# Side-chain changes in a minibinder against a DUF5655 protein

The target was a DUF5655 domain-containing protein from unclassified Candidatus Aminicenantes, possibly represented by a single domain.

Target sequence: MKDEIKNKLNSFFEDIRIIEQSQEEAKLEFEQFCEFIAEPAFEELIEGLEEMGSKARIIKSPREWILIRINFNFSQPIVFEYKLELIPKTVRLKLNQIVRYRLAKEREWQERVELFQLESQEKDLIKIDKNVLLANFLKTCQEHLFRFVTSPTL

The starting design was a 63-residue helical minibinder: TIAQKERLLARLQTAYRKLKRELKAAGGDSARRRELKRQMRAIQHEFTDVAREVLQLRRAARQ

The site on the target was mostly helical, with nonpolar Phe36, Ile37, Pro40 and Ile126 among charged residues such as Glu35, Glu39, Asp124, Lys127 and Lys130. Every structure and binding effect described here was computed rather than measured.

Each variant was built on the current lead, the best design so far, and compared with it. The first lead was the starting design, which could not be placed reliably on the target.

## Arg58 to Lys and Arg62 to Leu

When Arg58 became Lys and Arg62 became Leu, predicted binding went down. The end of the binder's second helix kept one positive charge and traded another for a hydrophobic group. Neither design had a dependable placement, so contacts could not explain the loss.

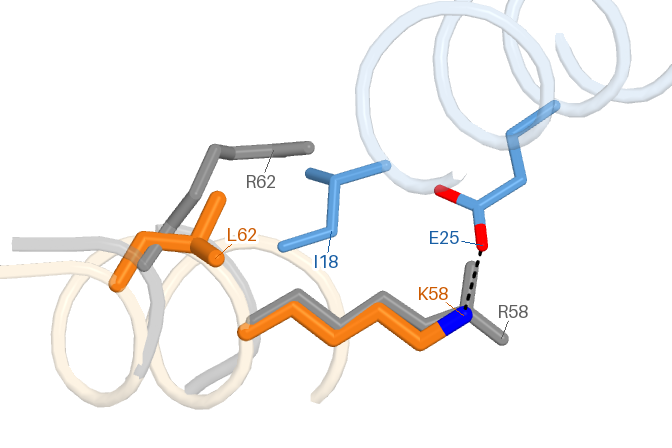
Arg58 to Lys and Arg62 to Leu, with the old binder laid onto the new pose, old side chains gray, new ones orange, and target Ile18 and Glu25 blue. These views use one predicted model apiece and draw its polar contacts as dashes; only those that persist from model to model count as bonds in the text.

## Arg33 to Lys and Ala51 to Ile

What happened with Arg33 to Lys and Ala51 to Ile was that modelled binding fell. These second-helix changes preserved a charge and added branched bulk, but the binder's position stayed uncertain.

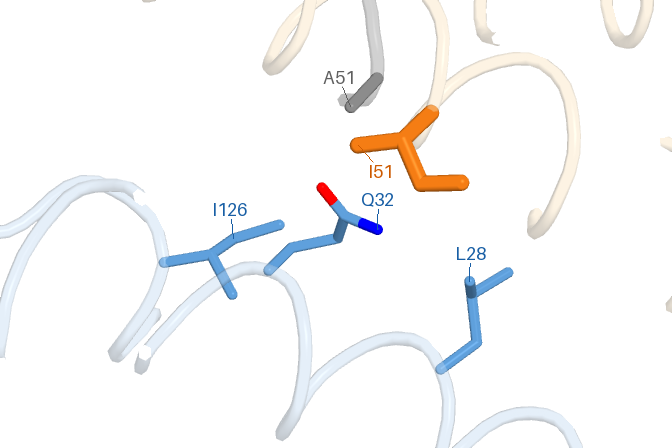
Ala51 to Ile, with target Leu28, Gln32 and Ile126.

## Gln44 to Phe and Arg59 to His

Against the current lead, the predicted outcome of Gln44 to Phe and Arg59 to His was a loss. Rings replaced flexible polar side chains on the second helix, yielding no trustworthy contacts to interpret.

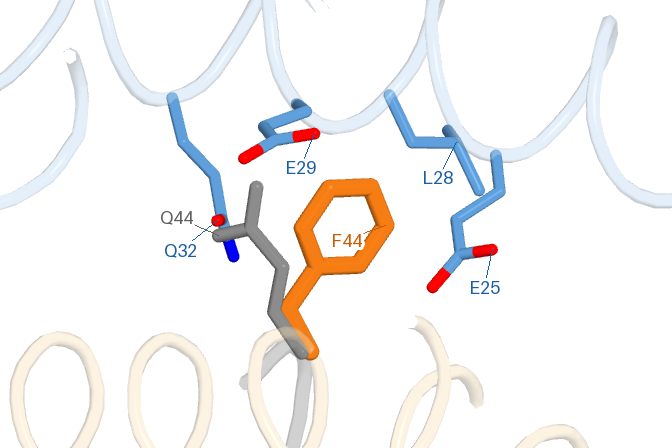
Gln44 to Phe, with target Glu25, Leu28, Glu29 and Gln32, the old binder overlaid on the new pose.

## Arg17 to Ser and Phe47 to His

Arg17 to Ser with Phe47 to His appeared detrimental to computed binding. The first helix lost a positive charge and the second received a more polar ring. No clear binding arrangement emerged to show why this mattered.

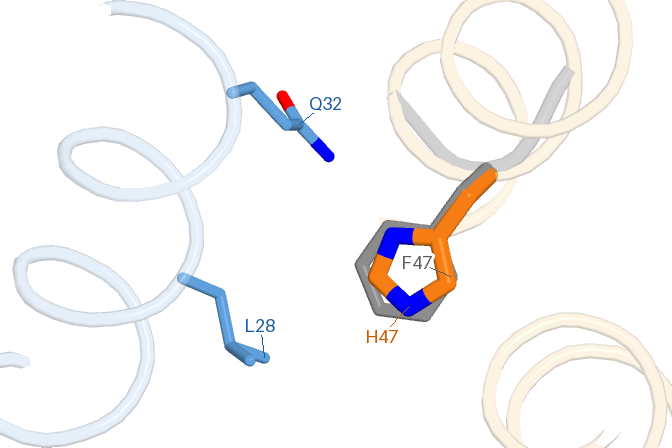
Phe47 to His, with target Leu28 and Gln32, the old binder overlaid on the new pose.

## Lys37 to Tyr and Gln44 to Val

When Lys37 became Tyr and Gln44 became Val, expected binding declined. The second helix grew more hydrophobic, yet where it sat on the target remained unresolved.

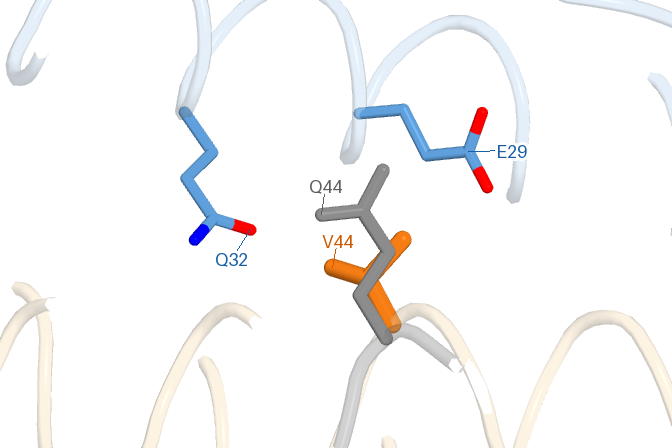
Gln44 to Val, with target Glu29 and Gln32, the old binder overlaid on the new pose.

## Thr48 to Phe and Leu55 to Val

What followed Thr48 to Phe and Leu55 to Val was a drop in predicted binding. Enlarging one second-helix side chain and shortening another again gave no reliable interface, and the starting design remained the lead.

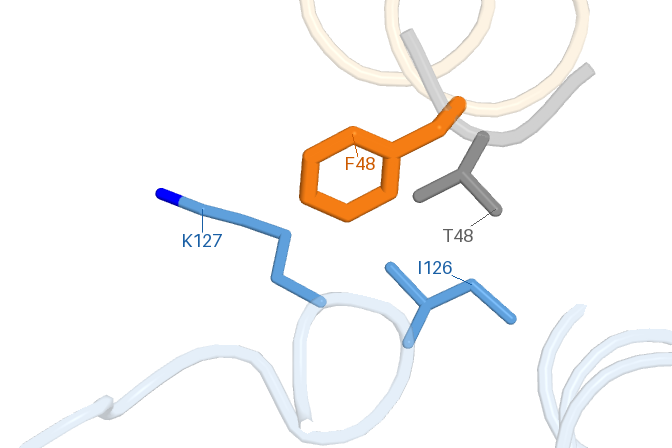
Thr48 to Phe, with target Ile126 and Lys127.

## Arg41 to Lys and Gln44 to Glu

Relative to the current lead, the computed outcome of Arg41 to Lys and Gln44 to Glu was a large gain. The binder now took a well-defined position. On its second helix, Glu44 rested against target Pro40 and formed a salt bridge with target Lys130, while Lys41 only grazed the target's own Glu44.

Glutamate resembles glutamine in size but carries a negative charge, so pairing with the lysine plausibly helped locate the helix, although neither change was tested alone. Both were carried forward.

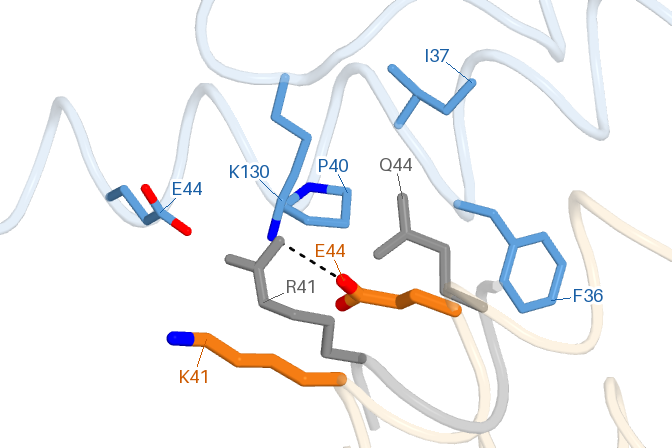
Arg41 to Lys and Gln44 to Glu, with target Phe36, Ile37, Pro40, Glu44 and Lys130.

## Phe47 to Leu and Thr48 to Met

Phe47 to Leu with Thr48 to Met appeared severely detrimental to predicted binding. In the lead, binder Phe47 lay against target Gln32 and Phe36, and binder Thr48 against target Ile37 and Ile126. The variant could no longer be placed reliably, perhaps because leucine lacked the broad ring surface or methionine crowded its neighbours.

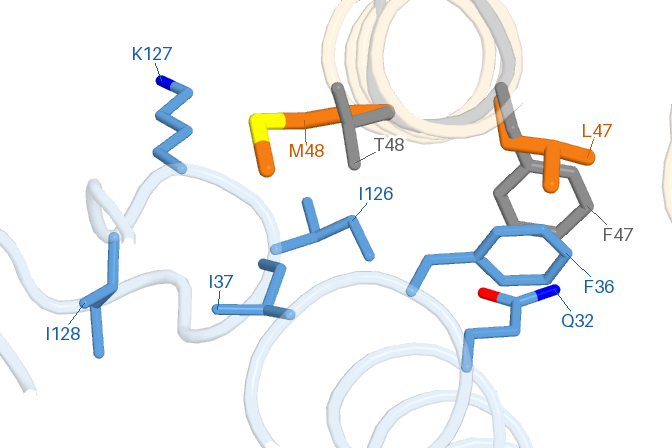
Phe47 to Leu and Thr48 to Met, overlaid on the earlier pose, with target Gln32, Phe36, Ile37 and Ile126.

## Thr48 to Val and Arg58 to Lys

When Thr48 became Val and Arg58 became Lys, modelled binding went up. Binder Val48 kept the contact with target Ile37, though not Ile126. Replacing a hydroxyl with a methyl may have suited that nonpolar surface. Binder Arg58 had only brushed target Glu25 and Leu28, and Lys58 made no lasting contact.

Elsewhere, binder Arg52 gained hydrogen bonds to the target backbone at Ile126 and Lys127, while binder Leu55 left target Glu29 and binder Arg62 lost its salt bridge to target Glu25. The source of the gain was therefore unclear. Both changes were kept.

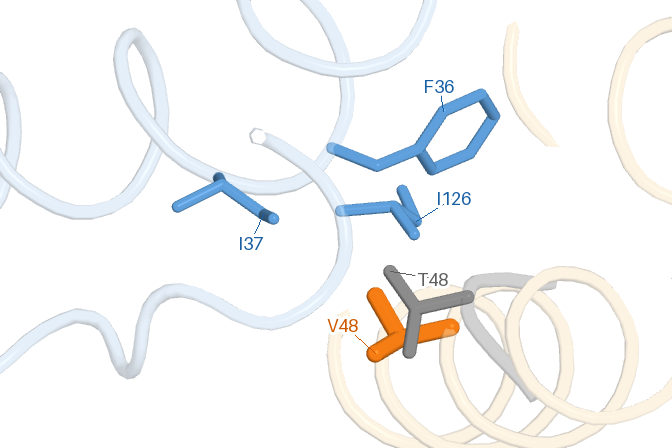
Thr48 to Val, with target Phe36, Ile37 and Ile126.

## Glu44 to Met and Phe47 to Tyr

What happened with Glu44 to Met and Phe47 to Tyr was that predicted binding fell sharply, and the placement became uncertain. Methionine could not form the salt bridge to target Lys130, and tyrosine added a hydroxyl where the ring had met target Gln32 and Phe36. Either could have been responsible.

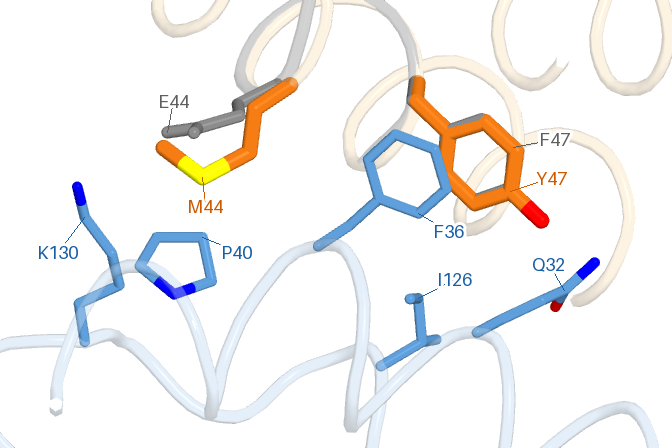
Glu44 to Met and Phe47 to Tyr, overlaid on the earlier pose, with target Gln32, Phe36, Pro40 and Lys130.

## Glu44 to Asp and Phe47 to Leu

Compared with the current lead, the modelled outcome of Glu44 to Asp and Phe47 to Leu was a large loss, with no dependable interface. Aspartate kept the charge but may have been too short to reach target Lys130. The binder also lost its ring beside target Phe36, which prevented a clean test of length.

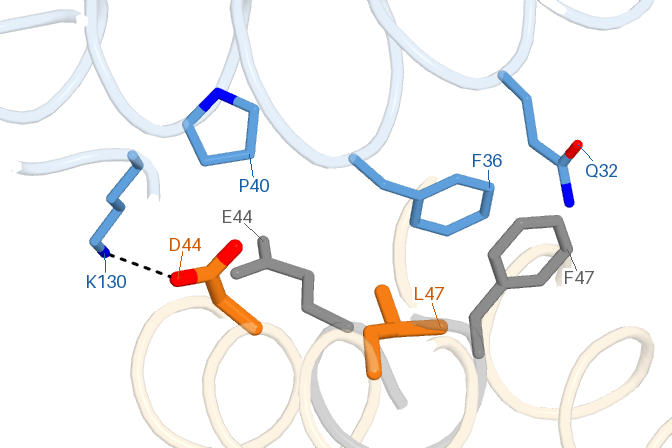
Glu44 to Asp and Phe47 to Leu, with target Gln32, Phe36, Pro40 and Lys130.

## Phe47 to Leu and Leu55 to Val

Phe47 to Leu with Leu55 to Val appeared very harmful to computed binding, and the defined pose disappeared. Binder Leu55 had touched target Asp124, which a shorter valine might miss. Every variant containing Leu47 had fared far worse, suggesting that the ring mattered, though another change always accompanied its removal.

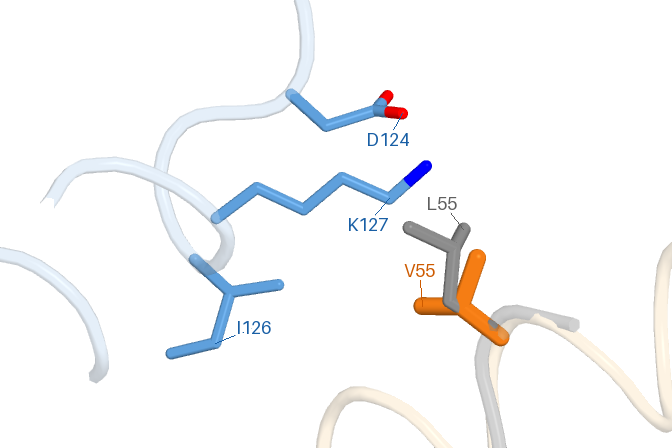
Leu55 to Val, overlaid on the earlier pose, with target Asp124, Ile126 and Lys127.

## Glu44 to Val and Arg52 to Trp

When Glu44 became Val and Arg52 became Trp, expected binding dropped steeply and the binder's position was left in doubt. Valine could not pair with target Lys130, and rigid tryptophan probably could not reproduce arginine's hydrogen bonds to the target backbone at Ile126 and Lys127.

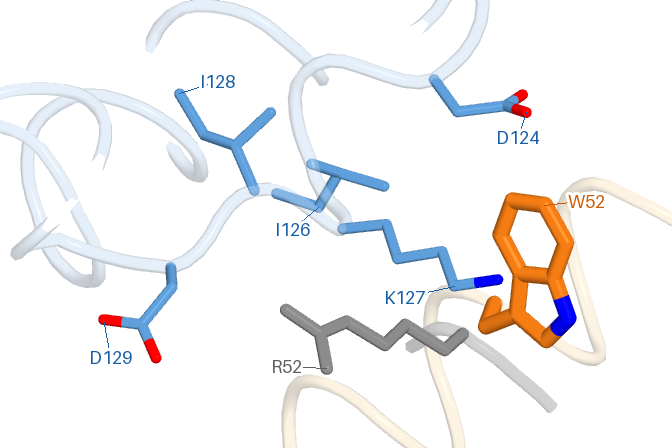
Arg52 to Trp, with target Asp124, Ile126, Lys127, Ile128 and Asp129.

## Gln13 to Asn and Lys20 to Ser

What came of Gln13 to Asn and Lys20 to Ser was a large fall in predicted binding. On the lead's first helix, Gln13 hydrogen-bonded to target Glu35 and touched target Phe36. Binder Lys20 formed a salt bridge with target Glu39, despite the nearby positive charge of target Lys60. The shorter replacements may have fallen short of these partners, and no reliable placement remained.

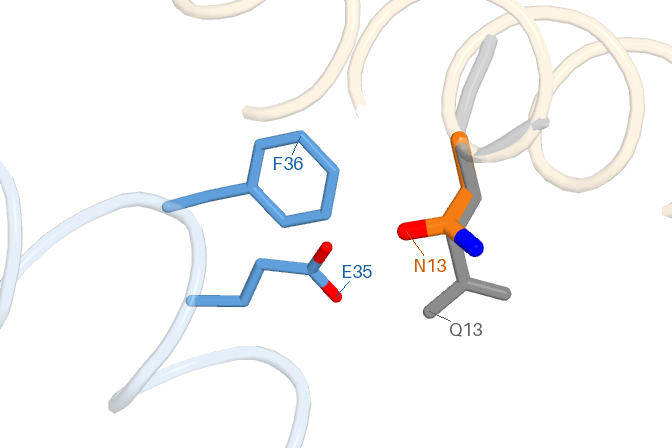
Gln13 to Asn, overlaid on the earlier pose, with target Glu35 and Phe36.

## Tyr16 to Trp and Arg59 to Tyr

Against the current lead, the computed outcome of Tyr16 to Trp and Arg59 to Tyr was a loss. Binder Trp16 covered target Glu35 and Phe36 as tyrosine had. Binder Arg59 had formed a salt bridge with target Asp124, close to target Lys127, whereas Tyr59 found no steady partner.

Packing shifted elsewhere, and the salt bridges from binder Lys37 and Glu44 to target Glu47 and Lys130, respectively, disappeared. The lost charge pairing may have outweighed the new packing.

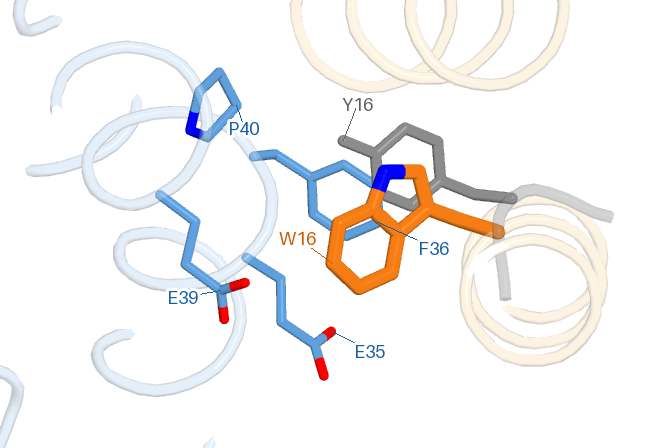
Tyr16 to Trp, with target Glu35, Phe36, Glu39 and Pro40.

## Val48 to Ile and Arg52 to Tyr

Val48 to Ile with Arg52 to Tyr appeared beneficial to predicted binding. Binder Ile48, a carbon larger than valine, reached target Ile126 as well as Ile37. Binder Tyr52 gave up arginine's backbone hydrogen bonds and lay across target Asp124, Ile126 and Lys127.

Binder Arg62 also regained its salt bridge to target Glu25, and binder Arg59 no longer sat near the like charge of target Lys127. Broader packing and less repulsion could both have contributed. This variant became the lead.

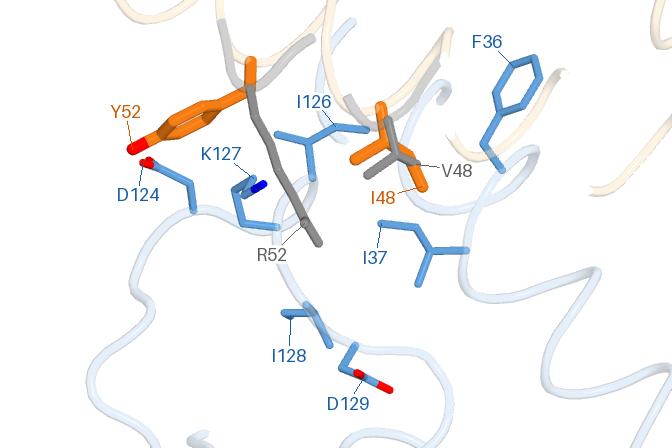
Val48 to Ile and Arg52 to Tyr, with target Ile37, Asp124, Ile126 and Lys127.

## Gln13 to Lys and Ile48 to Thr

When Gln13 became Lys and Ile48 became Thr, modelled binding stayed about the same. Binder Lys13 still touched target Phe36 but lacked the hydrogen bond to target Glu35. Binder Thr48 retained the contacts with target Ile37 and Ile126, and binder Asp49 gained a salt bridge to target Lys127. Either both changes were tolerated or their effects cancelled, and neither was adopted.

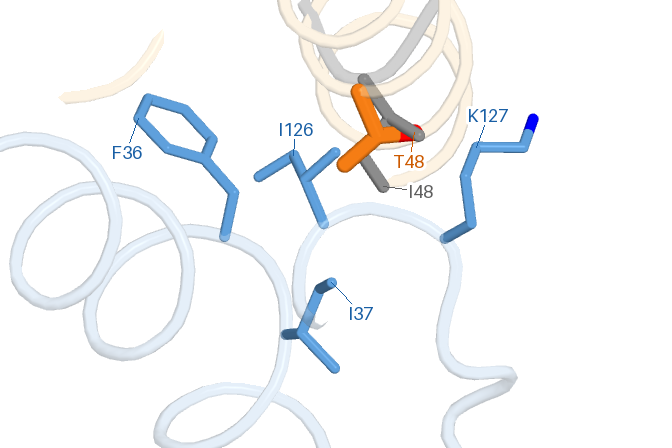
Ile48 to Thr, with target Phe36, Ile37, Ile126 and Lys127.

## Tyr16 to Asn and Arg59 to Ile

What happened with Tyr16 to Asn and Arg59 to Ile was that predicted binding fell far below the lead's. Binder Asn16 reached target Phe36 but no longer Glu35, while binder Ile59 lost the salt bridge to target Asp124 and held no other contact. Binder Ile48 also parted from target Ile37. Both helices had probably loosened their grip.

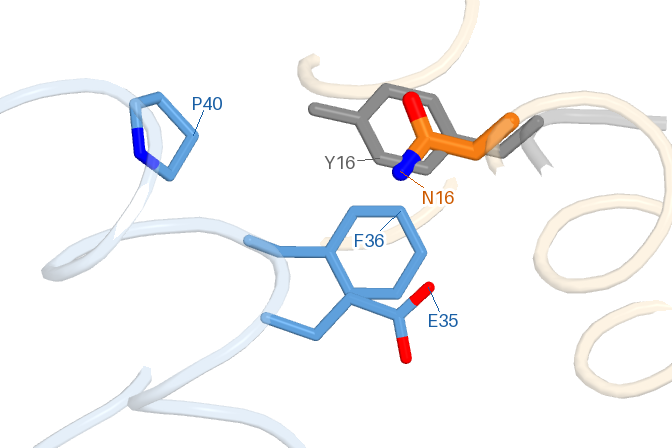
Tyr16 to Asn, with target Glu35, Phe36 and Pro40.

## The best design and what the target favored

The best design was the variant that introduced Val48 to Ile and Arg52 to Tyr. It differed from the start at Lys41, Glu44, Ile48, Tyr52 and Lys58, with far better predicted binding and a confidently modelled interface.

Final sequence: TIAQKERLLARLQTAYRKLKRELKAAGGDSARRRELKRQMKAIEHEFIDVAYEVLQLKRAARQ

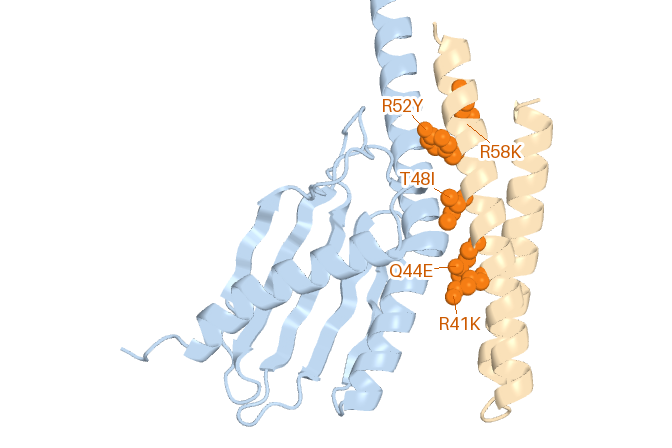
The final complex, with the target pale blue, the binder pale orange, and side chains that differ from the start as orange spheres.

Because changes came in pairs, preferences at single positions remained inferences. On the binder's second helix, the predictions favored Glu44 pairing with target Lys130, and Phe47 against target Gln32 and Phe36. They favored a compact, branched residue at binder position 48 beside target Ile37, with isoleucine in the best design and threonine apparently tolerated. Further along, binder Ala51, Tyr52 and Leu55 covered the target surface around Asp124, Ile126 and Lys127, and binder Arg59 supplied a positive partner for target Asp124.

On the first helix, the predictions favored aromatic Tyr16 against target Glu35 and Phe36, flanked by long polar or basic side chains at binder positions 13, 17 and 20 near target Glu35 and Glu39. They argued against variants that neutralized or shortened binder Glu44, replaced Phe47, removed the charge of Arg59, or shortened Gln13 and Lys20 together.